Designing a minibinder for a hemerythrin-like protein

A tyrosine stands among acidic side chains on the helical surface of our target, a hemerythrin-like domain-containing protein from Geobacteraceae. Facing it is a 63-residue minibinder that meets the site with two helices. Every structure and outcome here comes from computation, and nothing has been measured.

The target sequence is: MPIVTWDGSLAVGHEMIDQHHEHLVELLNKTYDEFCDRKSKQNLEAVLDELIDYATYHFAQEELLMEKVAFPAAEEHLAEHAYFITRIGEIQKEFLAGTSAISLEIITFLKNWLVRHISQKDLELGAYATAHEGRPVVIDLN

The starting binder is: NKRKALRAIAKEMRNAILEAFDELKKAAREEGDDNEEELLEKKVFLYKFFLRKFSERLQAVLQ

The predicted pose of the binder on its target:
Amino acid sequence: MPIVTWDGSLAVGHEMIDQHHEHLVELLNKTYDEFCDRKSKQNLEAVLDELIDYATYHFAQEELLMEKVAFPAAEEHLAEHAYFITRIGEIQKEFLAGTSAISLEIITFLKNWLVRHISQKDLELGAYATAHEGRPVVIDLN
Amino acid sequence: NKRKALRAIAKEMRNAILEAFDELKKAAREEGDDNEEELLEKKVFLYKFFLRKFSERLQAVLQ
């Protein structure tokens, strides 16, 4: 069973953001499945690393979008991203030091953070961007 | 291979951001500065700077 089921309740209504979020959920579920299947440490680290790389790429794309549409809450949104990157850095340091391994607690943290961020902050961004992105010059002939 | 290039750039960006955060945290400790909100504001500034710097490289690959 996936740890997160992708469905319409997670959609924020922006095509690019929703495509990125669906892939992030796919990578999170893959990390969980490999953890439950007792895959090697190397396998678990590789899939988690792929998830985090994709998250970082996704955050960069959201920054460009927020700048493009002049998103009013951009600083608050970026703080959410900075928090996530900080926590990931702490987790990776513990793995490198040999003081921790990938655990259900870490996977649950990633799931809870991602779902909350999508449902709250990215929903706000998706709604705003959809309303403001690519607005044409309106010519009124009336 | 665009997917491989995008992932490599994202990883380089992540590492640069984390290194900058570590240096910021170390400097704050040496000065005895423990204001968590001020530290977060500096992290957000650095984060935005690196995202901007690497976004040009990401866009070049996407085109």

That tyrosine is the target's Tyr57. The binder's first helix lies against it and the nearby Asp49 and Asp53, while the second runs past target Glu63, Leu64, Glu67 and Glu75. Each mutant is made from the best binder so far, the working design, and is compared with it.

Binder Leu18 rests against target Ile85 and Gly89, and binder Gln59 against target Leu64. Would L18Q with Q59I tighten or loosen the predicted grip? Loosen it, so neither is kept. The mutant has no reliable pose to inspect. A polar amide may suit the nonpolar patch at Ile85 poorly, but either substitution could be responsible.

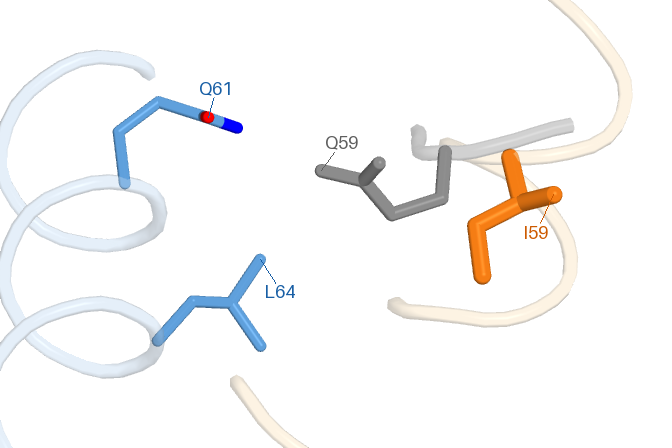
Q59I, overlaid on the earlier pose near target Gln61 and Leu64, with the old side chain gray, the new one orange and the target's residues blue. Dashes in these pictures mark polar contacts in a single prediction; the discussion ignores those that don't recur across predictions.

Binder Ala10 touches target Tyr57, and binder Arg52 forms a salt bridge with target Glu67. In your opinion, do A10F and R52F push the computed affinity up or down? Down, and the pair is dropped. No dependable placement emerges. Phenylalanine may be too bulky for the space alanine fills, though that cannot be separated from the change at position 52.

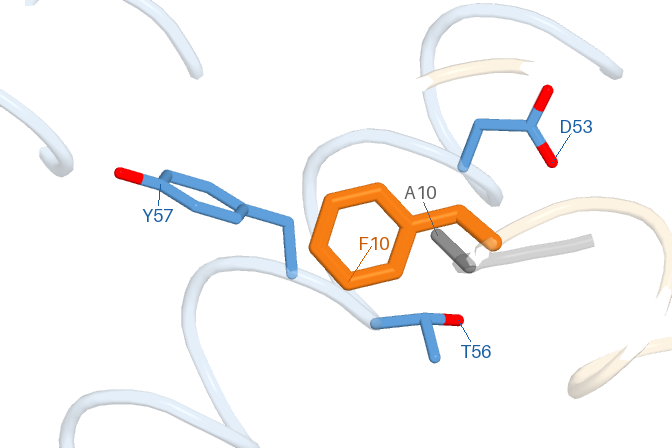
A10F beside target Asp53, Thr56 and Tyr57.

Suppose Q59M alone replaces the binder glutamine lying against target Leu64. What happens to binding? It is predicted to weaken, so glutamine stays. The pose becomes uncertain and offers no explanation. Methionine looks like a natural partner for leucine, but perhaps this position near the binder's end is exposed enough to prefer a polar tip.

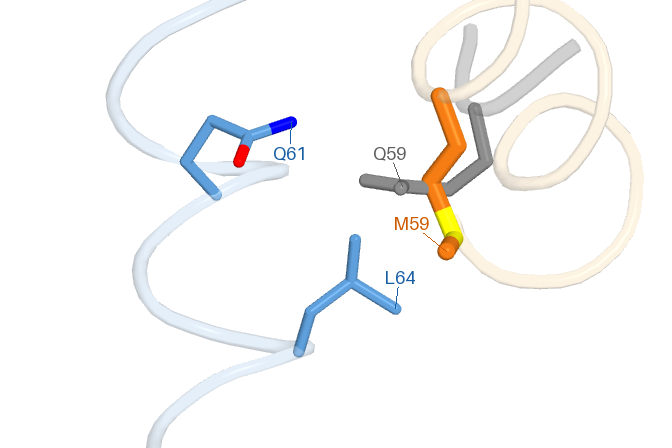
Q59M near target Gln61 and Leu64.

On the binder's second helix, Arg52 pairs with target Glu67, Ser55 meets target Leu64, and Leu62 grazes target Tyr57 and Gln61. Would R52I, S55G and L62S tighten or loosen the modelled grip? Loosen it, and all are discarded. The mutant finds no convincing position. Glycine tends to destabilize helices, which is one possible cause among the three changes.

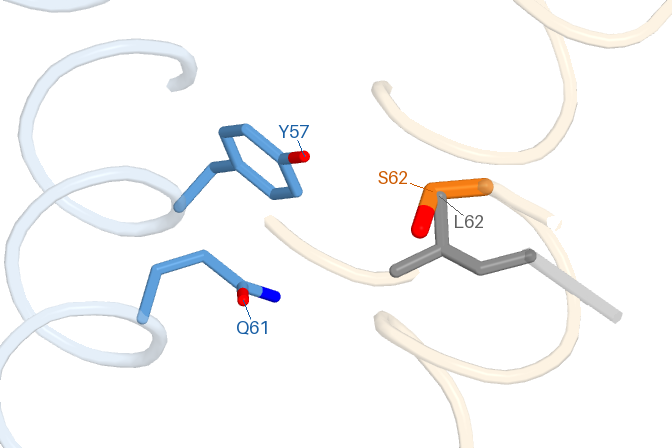
L62S with target Tyr57 and Gln61.

Binder Leu6 leans on target Tyr57, binder Arg14 bridges to target Asp49 and Asp53 while touching Ile52, and binder Lys48 pairs with target Glu75 while touching Leu78. Do you think L6M, R14M and K48N move the predicted affinity up or down? Far down, so the working design stands. There is no trustworthy pose, but removing two positive charges that face acidic residues is a plausible cost.

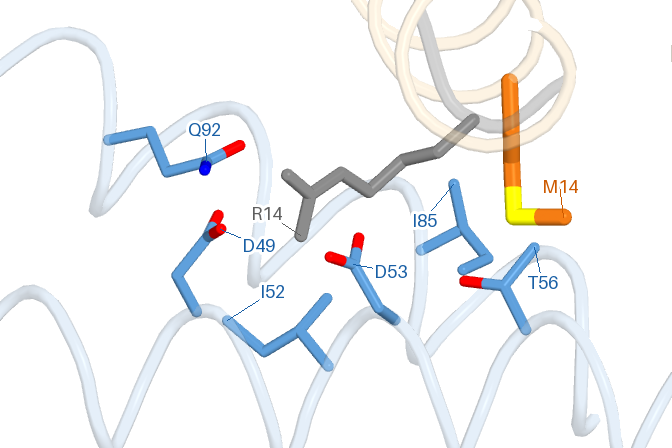
R14M, overlaid on the earlier pose, among target Asp49, Ile52, Asp53, Thr56, Ile85 and Gln92.

Suppose R52K shortens the binder side chain that reaches target Glu67. What happens to predicted binding? Probably little at all, and arginine is retained. The lysine makes no lasting target contact, while binder Arg14 gains a hydrogen bond to target Gln92. The bridge to Glu67 therefore seems dispensable, at least with a positive charge still present.

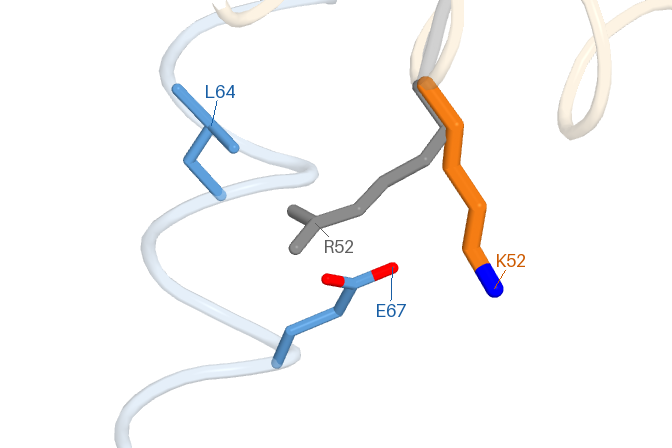
R52K near target Leu64 and Glu67.

Binder Arg7 forms salt bridges with target Asp49 and Asp53 and lies against Glu50. Would R7L tighten or loosen the computed grip? Loosen it greatly, and it is rejected. The mutant cannot be placed with confidence. Leucine has no charge to offer the acidic cluster, and this version of the binder may depend on that attraction.

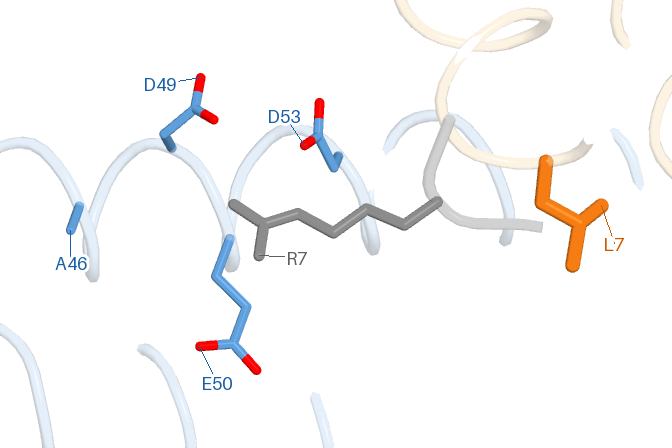
R7L, overlaid on the earlier pose, by target Asp49, Glu50 and Asp53.

R7G takes the same binder arginine away from target Asp49, Glu50 and Asp53 and leaves no side chain. I'd welcome your opinion: does the expected affinity go up or down? Sharply down, so Arg7 stays. Again the pose is unresolved. The similar results for leucine and glycine suggest that the cost here lies in losing arginine's interactions.

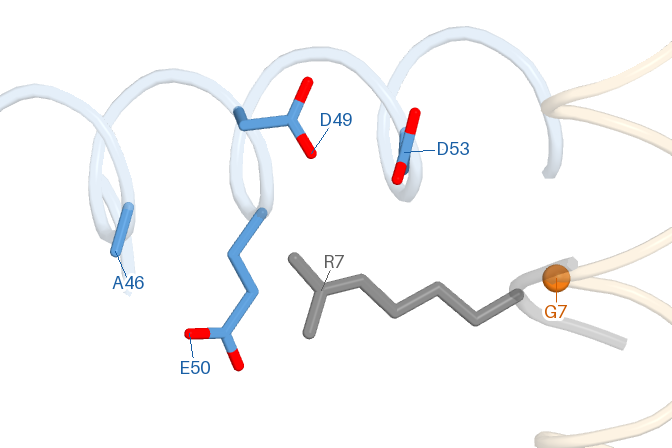
R7G by target Asp49, Glu50 and Asp53.

Suppose L51S is introduced where binder Leu51 presses against target Ala60 and Glu63. What happens to binding? It is predicted to improve greatly, and this mutant becomes the working design. Ser51 hydrogen-bonds to Glu63. Elsewhere, binder Ala10 now meets target Thr56, binder Arg14 hydrogen-bonds to target Gln92, and binder Phe21 reaches target Thr86. A small hydroxyl group probably suits the carboxylate better than a greasy leucine does, and the reduced bulk may let the first helix settle closer.

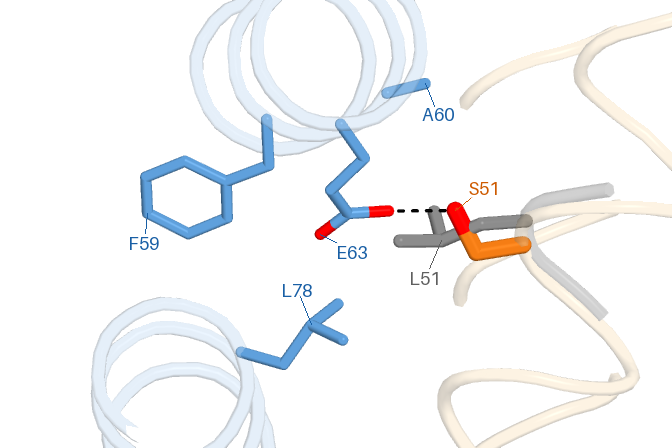
L51S among target Phe59, Ala60, Glu63 and Leu78.

Binder Leu6 touches target Tyr57, and binder Lys11 bridges to target Asp49 and Asp53. Would L6A with K11R tighten or loosen the predicted grip? Loosen it considerably, and neither is adopted. Ala6 still touches Tyr57, but Arg11 bridges only to Asp53. Binder Arg7 shifts onto Tyr57, giving up its Asp49 bridge and its packing against target Glu50 and Asp53. New contacts from binder Arg14 to target Thr56 and binder Lys43 to target Thr86 apparently cannot compensate.

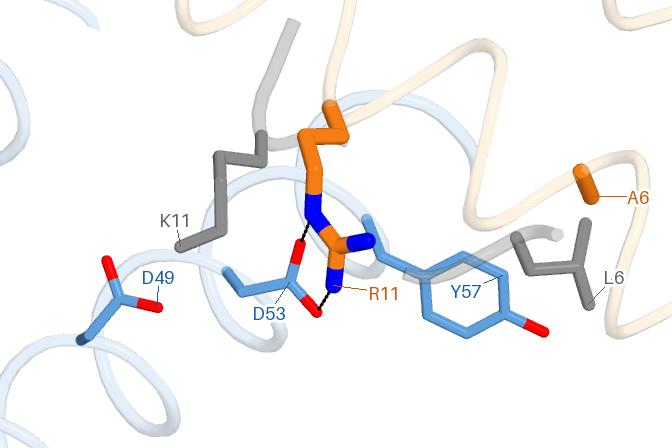
L6A and K11R with target Asp49, Asp53 and Tyr57.

F21Y adds a hydroxyl to the binder ring resting on target Thr86. Would you say the modelled affinity goes up or down? Neither direction, it seems, so phenylalanine remains. Tyr21 keeps the contact and gains no hydrogen bond to the target, suggesting that the shared ring does the work.

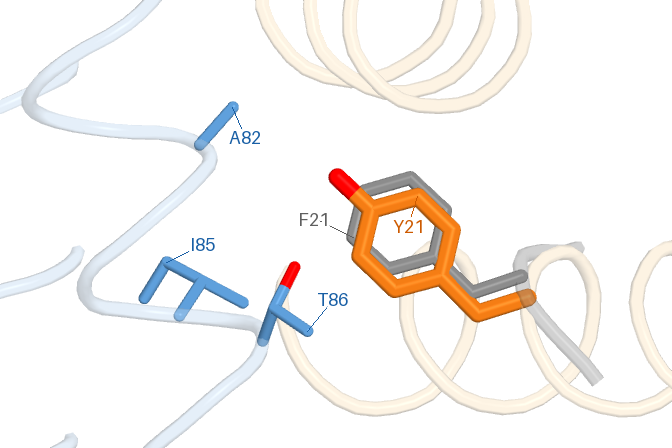
F21Y near target Ala82, Ile85 and Thr86.

Suppose V61A trims binder Val61, which has no persistent contact with the target. What happens to binding? It is expected to weaken a great deal, so valine is kept. Ala61 makes no lasting contact either, but binder Leu58 loses its hold on target Tyr57. The valine may help position the end of the second helix, supporting the interface indirectly.

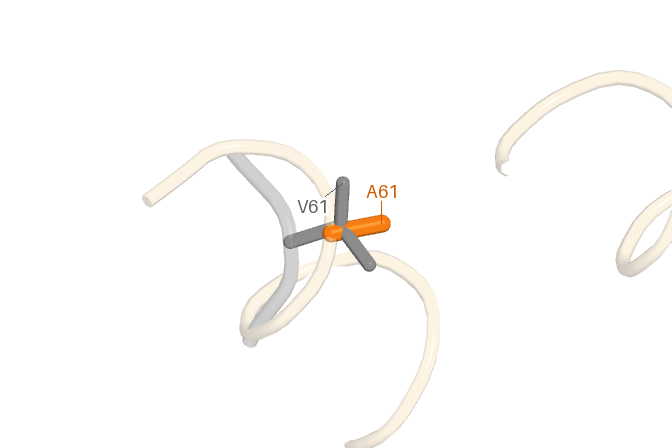
V61A, with no target residue close enough to draw.

Binder Arg7 and Arg14 both pair with target Asp49 and Asp53, Arg14 also meets target Ile52 and Gln92, and binder Phe21 touches target Thr86. Would R7I, R14L and F21Y tighten or loosen the computed grip? Loosen it severely, and the set is dropped. No reliable pose remains. Since F21Y alone changes little, suspicion falls on the loss of one or both arginines.

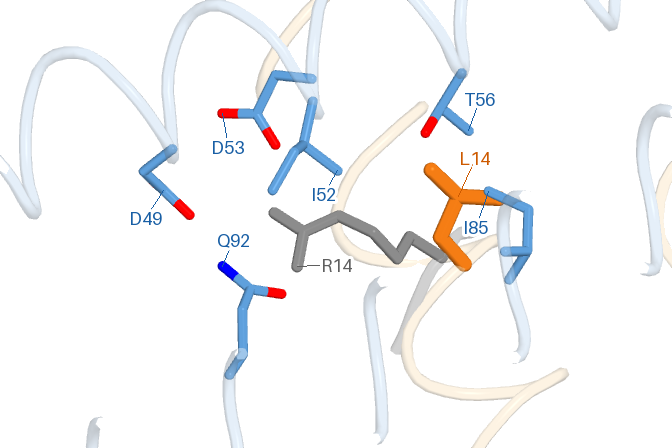
R14L, overlaid on the earlier pose, among target Asp49, Ile52, Asp53, Thr56, Ile85 and Gln92.

Binder Arg7 and Lys11 bridge to target Asp49 and Asp53, while binder Gln59 rests on target Leu64. In your view, do R7I, K11R and Q59E push the predicted affinity up or down? A long way down, leaving the working design unchanged. Ile7 lies against target Asp53 and Tyr57, Arg11 pairs with Asp53, and Glu59 still touches Leu64. Binder Arg3 picks up target Tyr54, but binder Met13 leaves target Thr56 and Ala60, and binder Ser55 leaves Leu64. Removing a positive charge while adding a negative one may be costly against so acidic a surface.

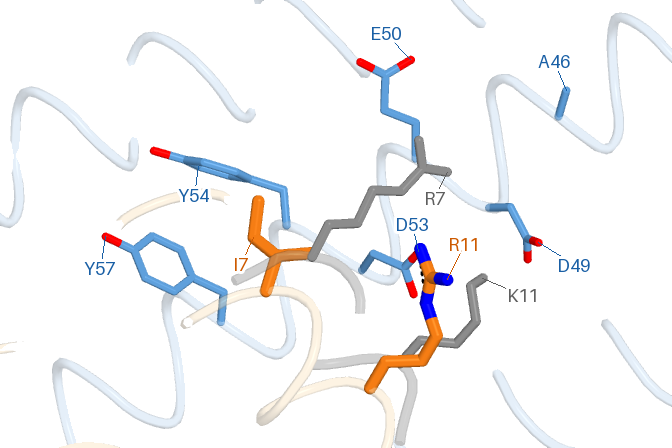
R7I and K11R with target Asp49, Glu50, Asp53, Tyr54 and Tyr57.

Suppose K11R alone replaces the binder lysine between target Asp49 and Asp53. What happens to modelled binding? Probably very little, and lysine stays. Arg11 holds Asp53 but lets go of Asp49. The large losses in the two earlier mutants carrying K11R thus probably come from their other substitutions, such as L6A, or from the combinations.

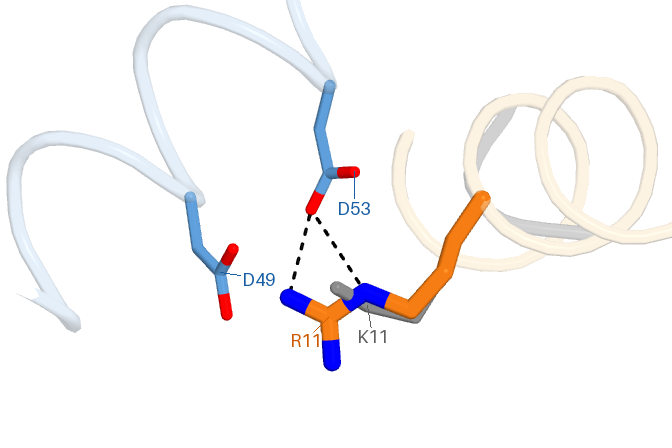
K11R beside target Asp49 and Asp53.

Binder Phe21 sits on target Thr86, whereas binder Glu37 and Leu40 have no regular partner on the target. Would F21Y, E37D and L40F tighten or loosen the predicted grip? Tighten it, and all three enter the working design. Tyr21 stays on Thr86, Asp37 remains unengaged, and Phe40 reaches target Ala79, while binder Arg52 loses its bridge to target Glu67. Extra packing by the larger Phe40 is a reasonable explanation, though no mutant tests it alone.

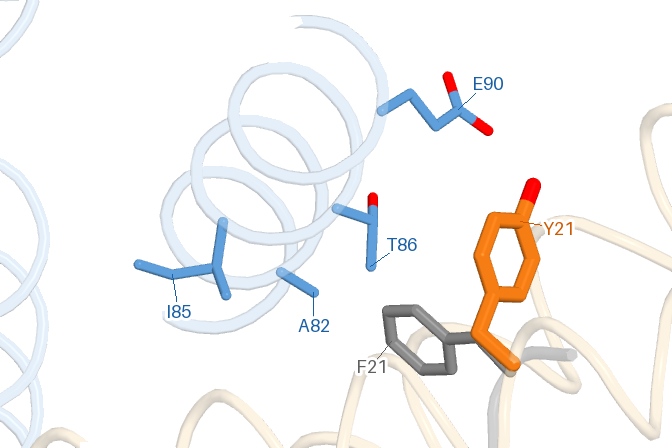
F21Y with target Ala82, Ile85, Thr86 and Glu90.

Binder Arg7 still engages target Asp49, Glu50 and Asp53, and binder Lys25 pairs with target Glu90. I'd welcome your opinion on whether R7I with K25E pushes the computed affinity up or down. Up, and both are kept. Ile7 settles against target Tyr57, and Glu25 forms a salt bridge with target Lys93. Binder Arg14 gains a hydrogen bond to target Thr56 and packs against Thr56 and Ile85, while binder Lys11 loses target Asp49 and binder Met13 loses target Thr56 and Ala60.

Every earlier mutant lacking Arg7 fares much worse, including those with isoleucine, so context evidently matters. Here Lys11 and Arg14 both remain, and the new Lys93 bridge or the previous mutant's substitutions may make Arg7 less necessary. Neither R7I nor K25E can take the credit alone.

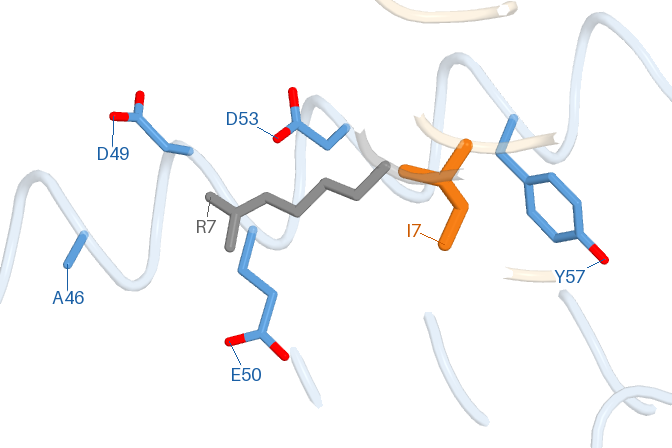
R7I near target Asp49, Glu50, Asp53 and Tyr57.

This last mutant is the best design overall and is predicted to bind far better than the start. It carries R7I, F21Y, K25E, E37D, L40F and L51S.

Its sequence is: NKRKALIAIAKEMRNAILEAYDELEKAAREEGDDNEDELFEKKVFLYKFFSRKFSERLQAVLQ

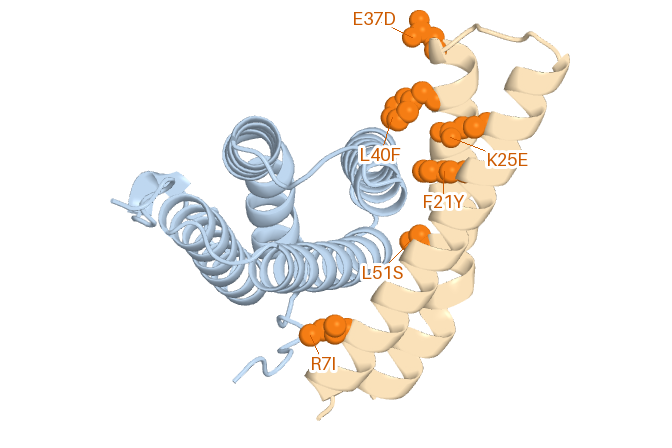
The whole final complex, with the target pale blue, the binder pale orange and the side chains that differ from the start as orange spheres.

What, then, does this target want? On the binder's first helix, the predictions favor nonpolar side chains at positions 6, 7 and 10 around target Tyr57, with positive ones at 11 and 14 facing target Asp53. Lysine or arginine serves at 11, while Arg14 also reaches target Ile52, Thr56 and Ile85. Further along, binder Leu18 covers target Ile85 and Gly89, an aromatic ring at 21 meets target Thr86, and acids at 22 and 25 pair with target Lys93.

On the second helix, the clearest predicted preference is a small hydrogen-bonding residue at 51, opposite target Glu63. Binder Tyr47 also bonds to Glu63 and, with binder Phe40 and Val44, covers the target helix from Leu78 to Ile85, where Phe40 finally rests on Ala82 and Tyr83. Binder Lys48 pairs with target Glu75, and binder Arg52 regains its seemingly optional bridge to target Glu67.

The predictions disfavor methionine in place of binder Gln59, trimming binder Val61 to alanine, and stripping positive charge from the face opposite target Asp49 and Asp53 without support elsewhere. Less certainly, because these appear only in combinations, they also argue against shrinking binder Leu6, enlarging Ala10, replacing Arg14 with a nonpolar residue or making Leu18 polar.